# Side-chain swaps in a nanobody against a chytrid glutaredoxin domain-containing protein

The target was a glutaredoxin domain-containing protein from Chytridiomycota incertae sedis.

Target sequence: MASAEVQKIVKDLINSNKVVVFSKSYCPYCKATKQLLTSLKIQFALLELDQVSNGSSIQDYIEELTGQRTVPNTFINGKSIGGNDKLQALNSSGQLTKLLQD

Starting nanobody, numbered sequentially along the chain: QVQLQESGGGLVQAGGSLRLSCAASERTSSIHSMGWFRQGPGKEREFAAAIILRYGLAYYADSVKGRFTISRDNDKNTVYLQMNSLKPDDTAVYYCAAGRNKVNLVETRESDYDYWGQGTQVTVSS

Co-folded model of the target and the binder:
């Protein structure tokens, strides 16, 4: 069960930033997600969960919120898109560009 | 212009604790992060810890994780660094730093910080 503090942090992050990536600095799929967004010149907020003191609690809450514990977890317009494979698929279909224009 | 004032440095035996404070002027609404860098004898200044003021998110250099805790008191425009289990290698001048505009939430480079205090000496004796 996530504390009120953790819930506020996550909600503020995903509602104040168009794109948010929850990541771990050592994760290859996280690197692929960051590389895709960077190559497309998409601005995003980045939180490396292994580098912040509340990281595991934040990850627990993101799992509660989305059903996904794994990283990366990308949020666009406050909604989880999921991991690297889903983001890559959205890009390949042209849907990612469309979603970012909304 | 933001002014930063450190306090709490001193001499402590290995295994001991110290608490550093950094008070910012009344202009903290323009500051997104505050943190601490340190410079040991003959070494380059290095990142130690920082906190994102809006979110209360703390992040740490690997060398201090589990031993140091950064916290904030937004009402007093102050951040604190609680330093536990101190080692001789922690001997350094500790500098408070503050940054105004950050796109990324985790910033560890000196160039990411806009304002700097004068530093406070921490000496850990063996």
């Amino acid at each position: 069960m996530a504390s009120a503090e953790v819930q506020k942090i996550v909600k503020d992050l995903i509602n104040s930033n168009k794109v948010v990536v929850f990541s771990k600095s050592y994760c290859p799929y996280c690197k692929a997600t960051k590389q895709l967004l960077t190559s497309l010149k998409i601005q995003f907020a980045l939180l490396e969960l292994d580098q912040v003191s509340n990281g595991s609690s934040i990850q627990d809450y993101i799992e509660e919120l989305t059903g996904q514990r794994t990283v990366p977890n990308t949020f666009i317009n406050g909604k989880s898109i999921g991991g690297n494979d889903k983001l890559q698929a959205l890009n390949s279909s042209g849907q990612l560009t469309k979603l970012l224009q909304d | 212009q933001v002014q930063l004032q450190e306090s709490g440095g001193g001499l402590v035996q290995a295994g001991g604790s110290l608490r550093l404070s950094c008070a910012a002027s009344e202009r903290t609404s323009s500051i997104h992060s505050m943190g601490w860098f340190r410079q040991g004898p003959g070494k380059e200044r290095e990142f130690a810890a920082a906190i994102i003021l809006r979110y209360g998110l703390a992040y740490y250099a690997d060398s201090v994780k589990g031993r140091f805790t950064i916290s904030r008191d937004n009402d007093k425009n102050t951040v604190y660094l609680q330093m536990n289990s101190l080692k001789p290698d922690d001997t350094a001048v500790y500098y408070c730093a503050a940054g105004r505009n950050k796109v990324n939430l985790v910033e560890t480079r000196e160039s990411d910080y806009d304002y700097w205090g004068q530093g406070t000496q921490v000496t850990v004796s063996s």

Every structure and outcome described here came from prediction rather than measurement.

## 1. Leu57Thr and Leu105Tyr

The first trial combined Leu57Thr in the binder's CDR2 with Leu105Tyr in CDR3, and it scored far below the starting design. Leu57 had rested against Ile9 and Leu47 of the target, and Leu105 against the helical Leu13. The variant could not be placed reliably, so its contacts were unknown. A small polar threonine and a bulky tyrosine may both have suited this hydrophobic patch poorly. The starting sequence remained the working design.

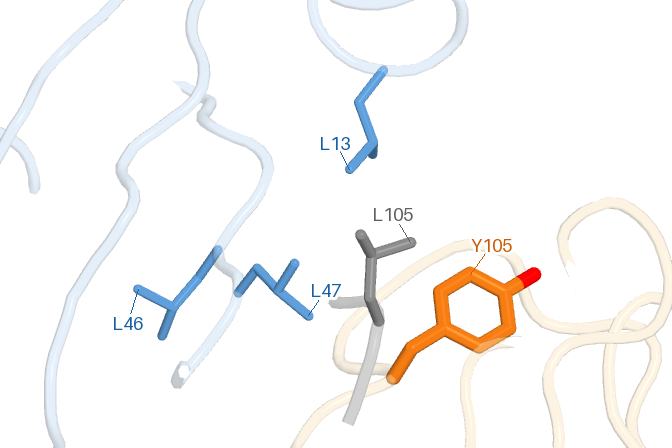
Leu105Tyr laid onto the starting pose, with the old side chain gray, the new one orange, and target residues Leu13, Leu46 and Leu47 blue. Here and below, any dashes link polar atoms that lie close in one sampled model; the discussion ignores those that don't recur across predictions.

## 2. Leu57Val and Leu105Tyr

Pairing Leu105Tyr with Leu57Val was also predicted to be severely damaging, and the pair was dropped. Again no dependable binding mode emerged. Valine resembles threonine in shape but has no hydroxyl, so polarity at binder position 57 could not explain both results. The shorter side chain there, the shared tyrosine, or both could have been responsible.

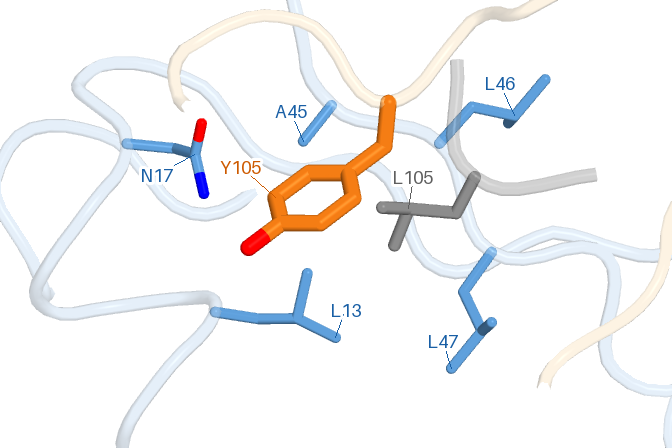
Leu105Tyr with target residues Leu13, Asn17, Ala45, Leu46 and Leu47.

## 3. Ala58Leu and Glu107Leu

With Ala58Leu in CDR2 and Glu107Leu in CDR3, the modelled interaction got stronger, and this variant became the working design. Leu58 kept alanine's backbone-to-backbone hydrogen bond with target Ser53 and added further backbone hydrogen bonding to that residue. Position 107 had no lasting contact before or after.

Nearby, binder Leu57 gained packing against target Val52, as did Tyr59 against Gln51 and Val106 against Leu46. The swaps may therefore have helped the loops settle onto the target, although their contributions could not be separated here.

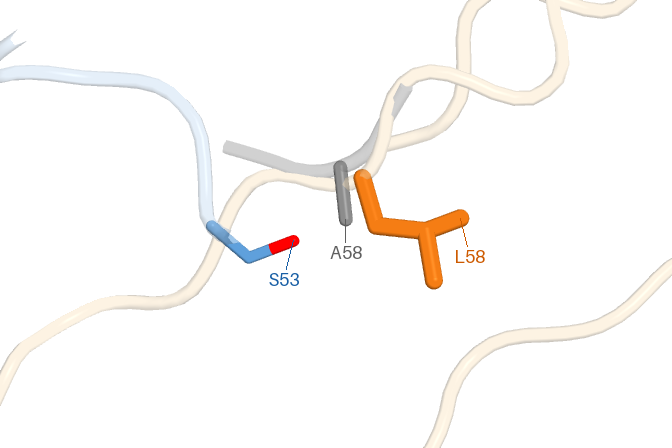
Ala58Leu beside target Ser53.

## 4. Leu105Ile and Val106Ile

The neighbouring CDR3 swaps Leu105Ile and Val106Ile scored far below the working design and were discarded. Both original residues had leaned on Leu46 in a target strand, whereas the variant had no trustworthy placement. Since both swaps preserved hydrophobic character, shape was the likelier problem: isoleucine branches closer to the backbone than leucine and is larger than valine.

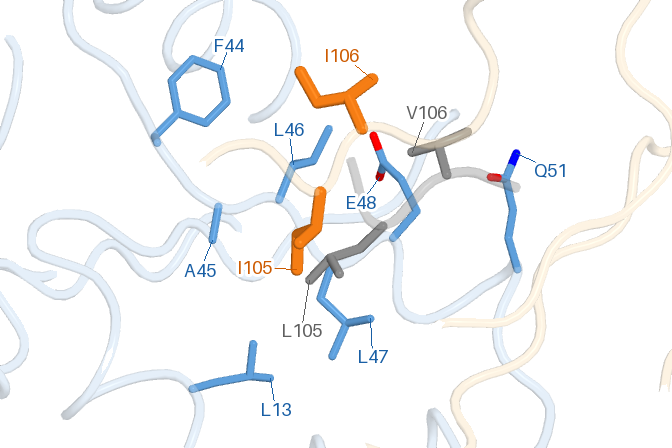
Leu105Ile and Val106Ile with target Leu13, Phe44 to Glu48, and Gln51.

## 5. Val103Arg, Leu105Val and Val106Leu

Introducing Val103Arg, Leu105Val and Val106Leu into CDR3 made the modelled interaction much weaker, and none was kept. Binder Val103 had lain against target Gln43, and the other two against Leu46. The new complex was too uncertain to interpret. An added charge and two reshaped hydrophobic side chains arrived together, and any of them might have disturbed the fit.

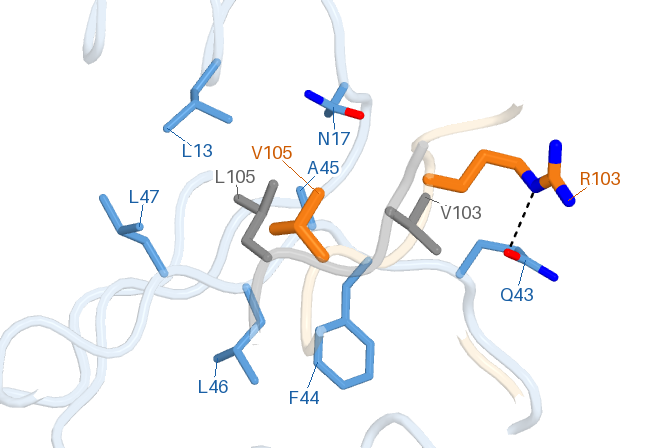
Val103Arg and Leu105Val with target Leu13, Asn17 and Gln43 to Leu47.

## 6. Leu105Val

On its own, Leu105Val was predicted to be highly damaging, so leucine stayed. Leu105 had been in contact with target Leu46, and without it the binder found no convincing pose. Valine is shorter and branches at the β-carbon, which may have cost reach or altered the loop's conformation. This swap alone was enough to account for the previous result, leaving its two partners unjudged.

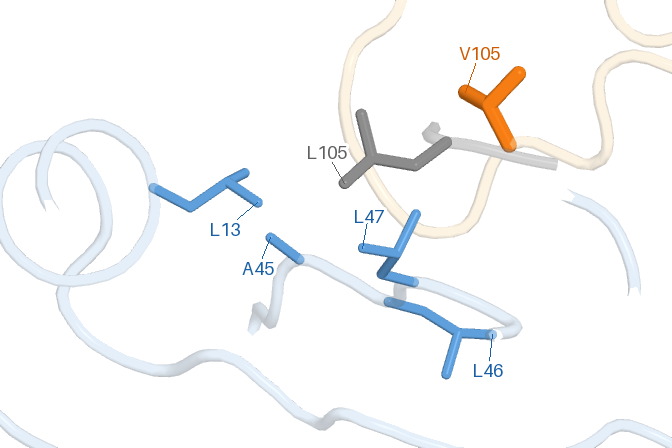
Leu105Val laid onto the working design's pose, with target Leu13, Ala45, Leu46 and Leu47.

## 7. Tyr55Met and Leu58Phe

A CDR2 variant carrying Tyr55Met and Leu58Phe scored far below the working design and was set aside. Binder Tyr55 had covered Asp12 and Leu13 on a target helix while hydrogen-bonding to Asn17, and Leu58 had held Ser53 through its backbone. No reliable new contacts could be read. Methionine lacks both the ring and the hydroxyl of tyrosine, a plausible cause, but the larger residue at 58 could also have contributed.

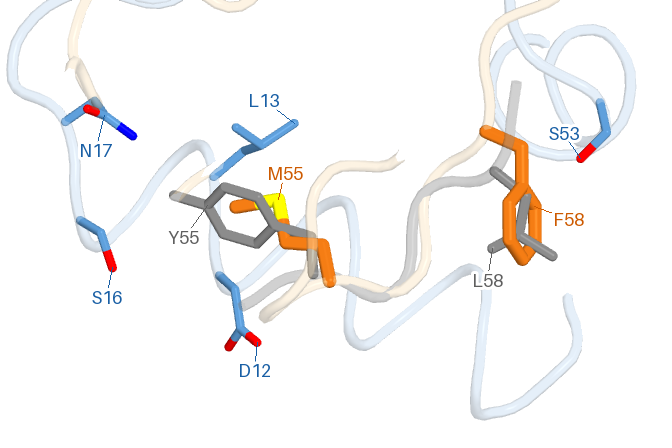
Tyr55Met and Leu58Phe with target Asp12, Leu13, Ser16, Asn17 and Ser53.

## 8. Arg54Ala

The modelled interaction got weaker with Arg54Ala in CDR2, and arginine was retained. In the working design it had formed a salt bridge with target Asp12 and a hydrogen bond to Ser16. Alanine made no persistent contact. A methyl group offers neither charge nor a hydrogen-bond donor, which probably explained the decline at this polar part of the helix.

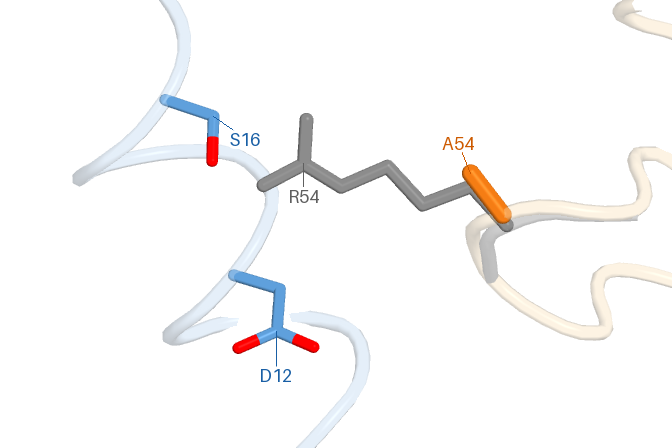
Arg54Ala with target Asp12 and Ser16.

## 9. Tyr55Ile

The single swap Tyr55Ile was predicted to be severely damaging and was not carried forward. Where tyrosine had engaged target Asp12, Leu13 and Asn17, isoleucine left the complex without a well-defined arrangement. Hydrophobicity alone thus seemed insufficient at binder position 55, which apparently needed the broad ring, the hydroxyl, or both.

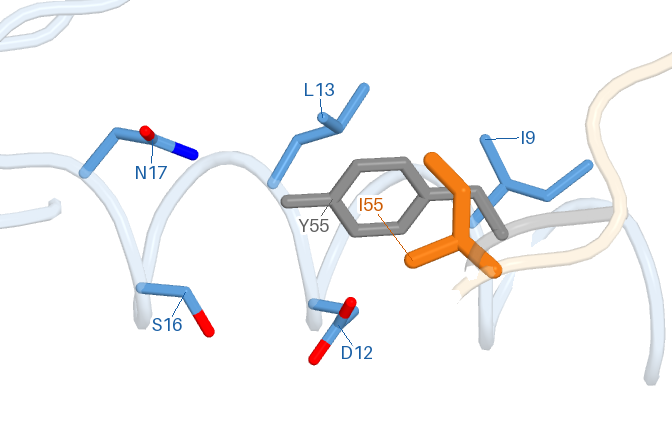
Tyr55Ile with target Ile9, Asp12, Leu13, Ser16 and Asn17.

## 10. Tyr55Ile, Leu58Tyr and Tyr59Phe

Combining Tyr55Ile with Leu58Tyr and Tyr59Phe again scored far below the working design, which stayed unchanged. These CDR2 positions had linked the target's Asp12, Leu13 and Asn17 to its Gln51, Val52 and Ser53, but the variant could not be positioned with confidence. Because Tyr55Ile was already so costly alone, the trial showed only that the other swaps did not rescue it.

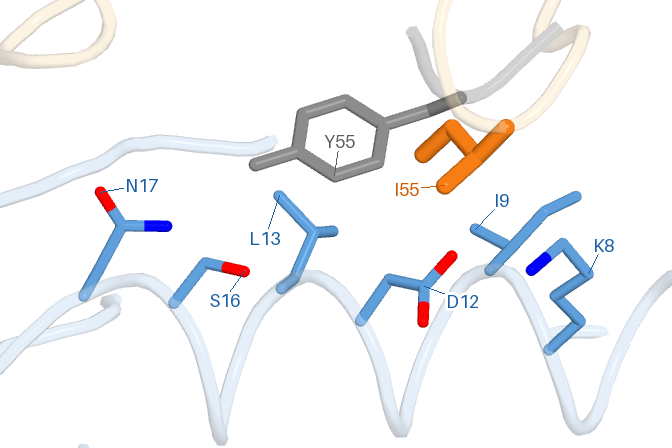
Tyr55Ile with target Lys8, Ile9, Asp12, Leu13, Ser16 and Asn17.

## 11. Thr108Ile

Thr108Ile in CDR3 was predicted to be advantageous and entered the working design. Threonine had made no stable contact, whereas isoleucine packed against target Gln51. Although glutamine ends in a polar amide, its methylene groups offer a nonpolar surface. Isoleucine preserves threonine's branching and extends one carbon further, which may have helped it reach that surface.

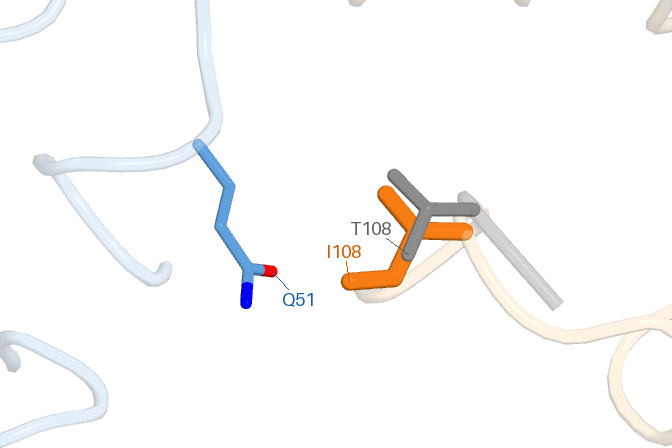
Thr108Ile beside target Gln51.

## 12. Val106Ile and Ile108Thr

Val106Ile together with the reversion Ile108Thr scored below the working design, and both were rejected. Binder Ile106 kept the contact with target Leu46 and also reached Glu48, while Thr108 lost Gln51. The added packing apparently did not repay the reversion. This variant still had an interpretable pose and differed from that of trial 4 only in having leucine at 105, implicating Leu105Ile in that larger decline.

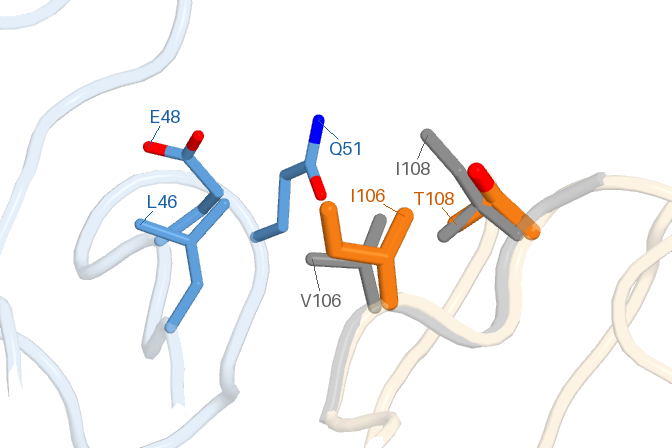
Val106Ile and Ile108Thr with target Leu46, Glu48 and Gln51.

## 13. Ile52Ser, Arg100Leu and Val103Tyr

When Ile52Ser in CDR2 was joined by Arg100Leu and Val103Tyr in CDR3, the modelled interaction got stronger, and all three were adopted. Binder positions 52 and 100 had no sustained contact in either form. Val103 had touched target Gln43 and Ala45, whereas Tyr103 touched only Gln43, and binder Leu105 lost its packing with Leu46. The contacts did not explain the gain, and no single swap could be credited.

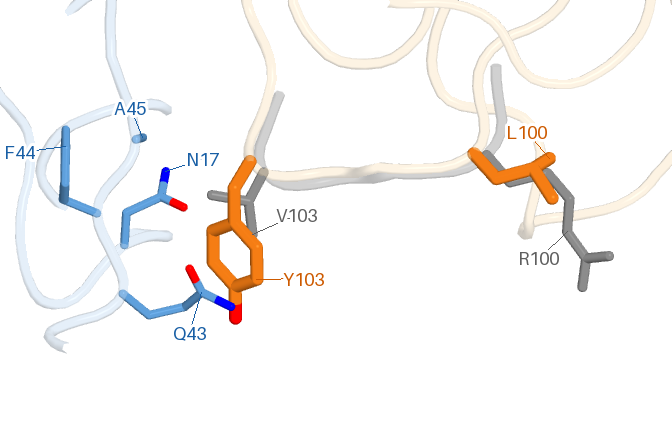
Val103Tyr and Arg100Leu with target Asn17, Gln43, Phe44 and Ala45.

## 14. Asn101Ser and Asp112Gln

The CDR3 pair Asn101Ser and Asp112Gln scored above the working design and was carried forward. Neither position engaged the target consistently before or after, although binder Val106 again showed packing against target Leu46. An indirect effect on loop shape or the removal of a negative charge might have helped, but the contacts established neither.

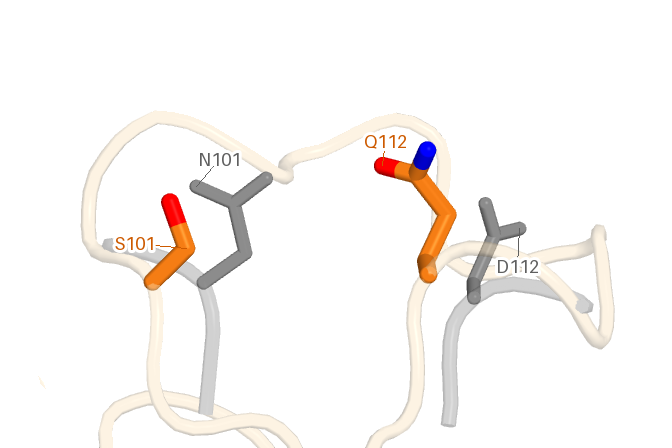
Asn101Ser and Asp112Gln, with no target residue near enough to be drawn.

## 15. Leu58Ala

The reversion Leu58Ala made the modelled interaction much weaker, so leucine was kept. Both residues made the same backbone hydrogen bonds with target Ser53, leaving the loss unexplained by direct contacts. The larger side chain may have supported the conformation of CDR2. This isolated swap also suggested that Ala58Leu had contributed to the gain in trial 3.

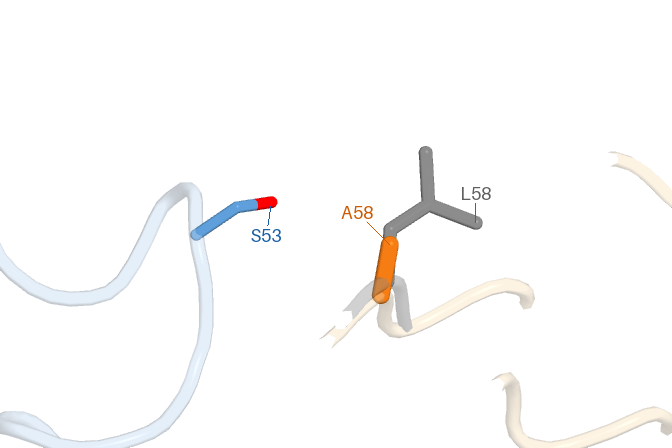
Leu58Ala beside target Ser53.

## 16. Tyr55Phe

Tyr55Phe was predicted to be damaging, and tyrosine remained. Phenylalanine still lay across target Asp12 and Leu13 but, lacking the hydroxyl, lost the hydrogen bond to Asn17. The penalty was smaller than with isoleucine, suggesting that the ring maintained the pose and the hydroxyl added a further benefit.

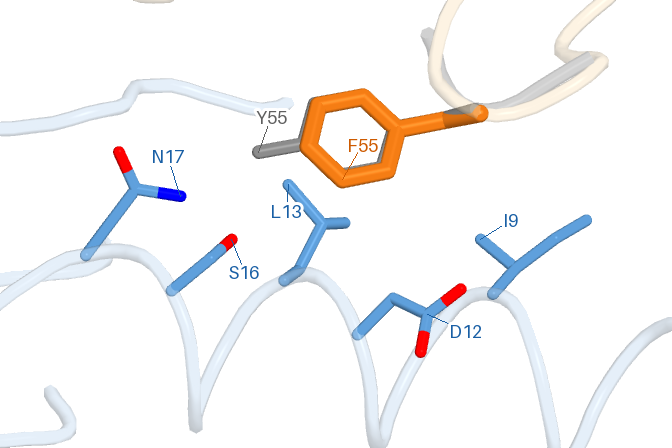
Tyr55Phe with target Ile9, Asp12, Leu13, Ser16 and Asn17.

## 17. Arg54Lys and Ile108Thr

Arg54Lys with Ile108Thr scored below the working design, and neither was adopted. Lysine only grazed target Ser16, to which arginine had hydrogen-bonded. Thr108 this time both packed against target Gln51 and formed a hydrogen bond with it. The loss of arginine's guanidinium group was a plausible cause, but threonine had already fared worse than isoleucine at 108, so either swap could have mattered.

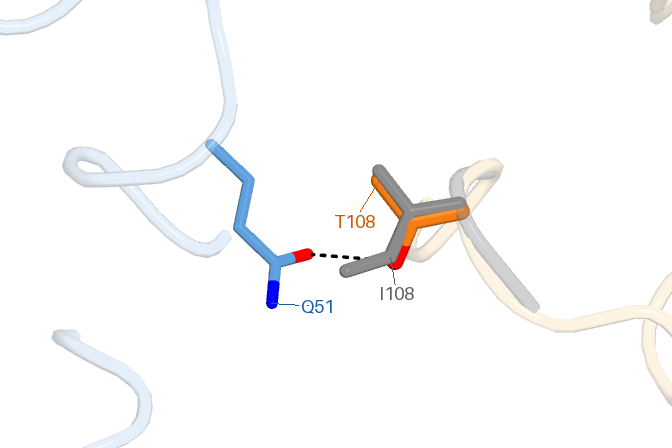
Ile108Thr beside target Gln51.

## The final design and what the predictions favored

The best design emerged from trial 14 and scored far above the start, with a confidently predicted interface. It carried Ile52Ser, Ala58Leu, Arg100Leu, Asn101Ser, Val103Tyr, Glu107Leu, Thr108Ile and Asp112Gln.

Final sequence: QVQLQESGGGLVQAGGSLRLSCAASERTSSIHSMGWFRQGPGKEREFAAAISLRYGLLYYADSVKGRFTISRDNDKNTVYLQMNSLKPDDTAVYYCAAGLSKYNLVLIRESQYDYWGQGTQVTVSS

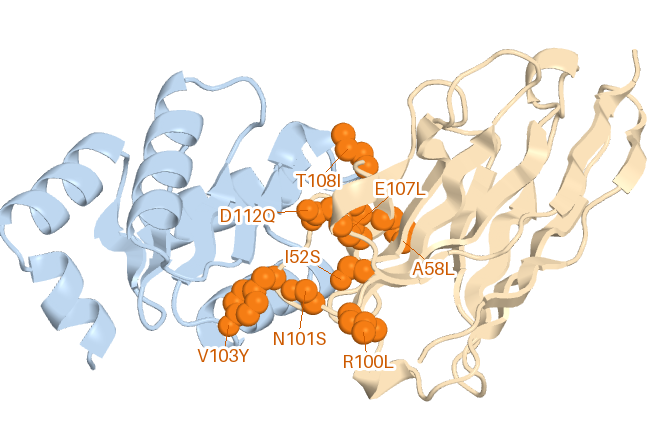
The final complex, with the target pale blue, the binder pale orange, and side chains that differ from the start as orange spheres.

In CDR2, the predictions favored arginine at 54 for hydrogen bonding to target Ser16, and tyrosine at 55, with its ring on Asp12 and Leu13 and a hydrogen bond to Asn17. Leucine was strongly preferred over alanine at 58, even though its bonds to target Ser53 used the backbone. Binder Leu57 covered target Ile9 and Leu47, and Tyr59 covered Gln51 and Val52, although neither was swapped alone.

In CDR3, the favored design presented aromatic and aliphatic side chains: Tyr103 against target Gln43, Phe44 and Ala45, Val106 against Leu46, and Ile108 against Gln51. Binder Lys102 added a hydrogen bond to the backbone of target Ser16. Leu105 was not among the final contacts, yet every earlier variant that replaced it scored far lower.

The predictions argued against β-branched residues at 105, loss of the ring or hydroxyl at 55, alanine at 54 or 58, and threonine at 108. Overall, they favored closely fitted hydrophobic side chains flanked by specific hydrogen bonds, and even chemically conservative swaps could be costly.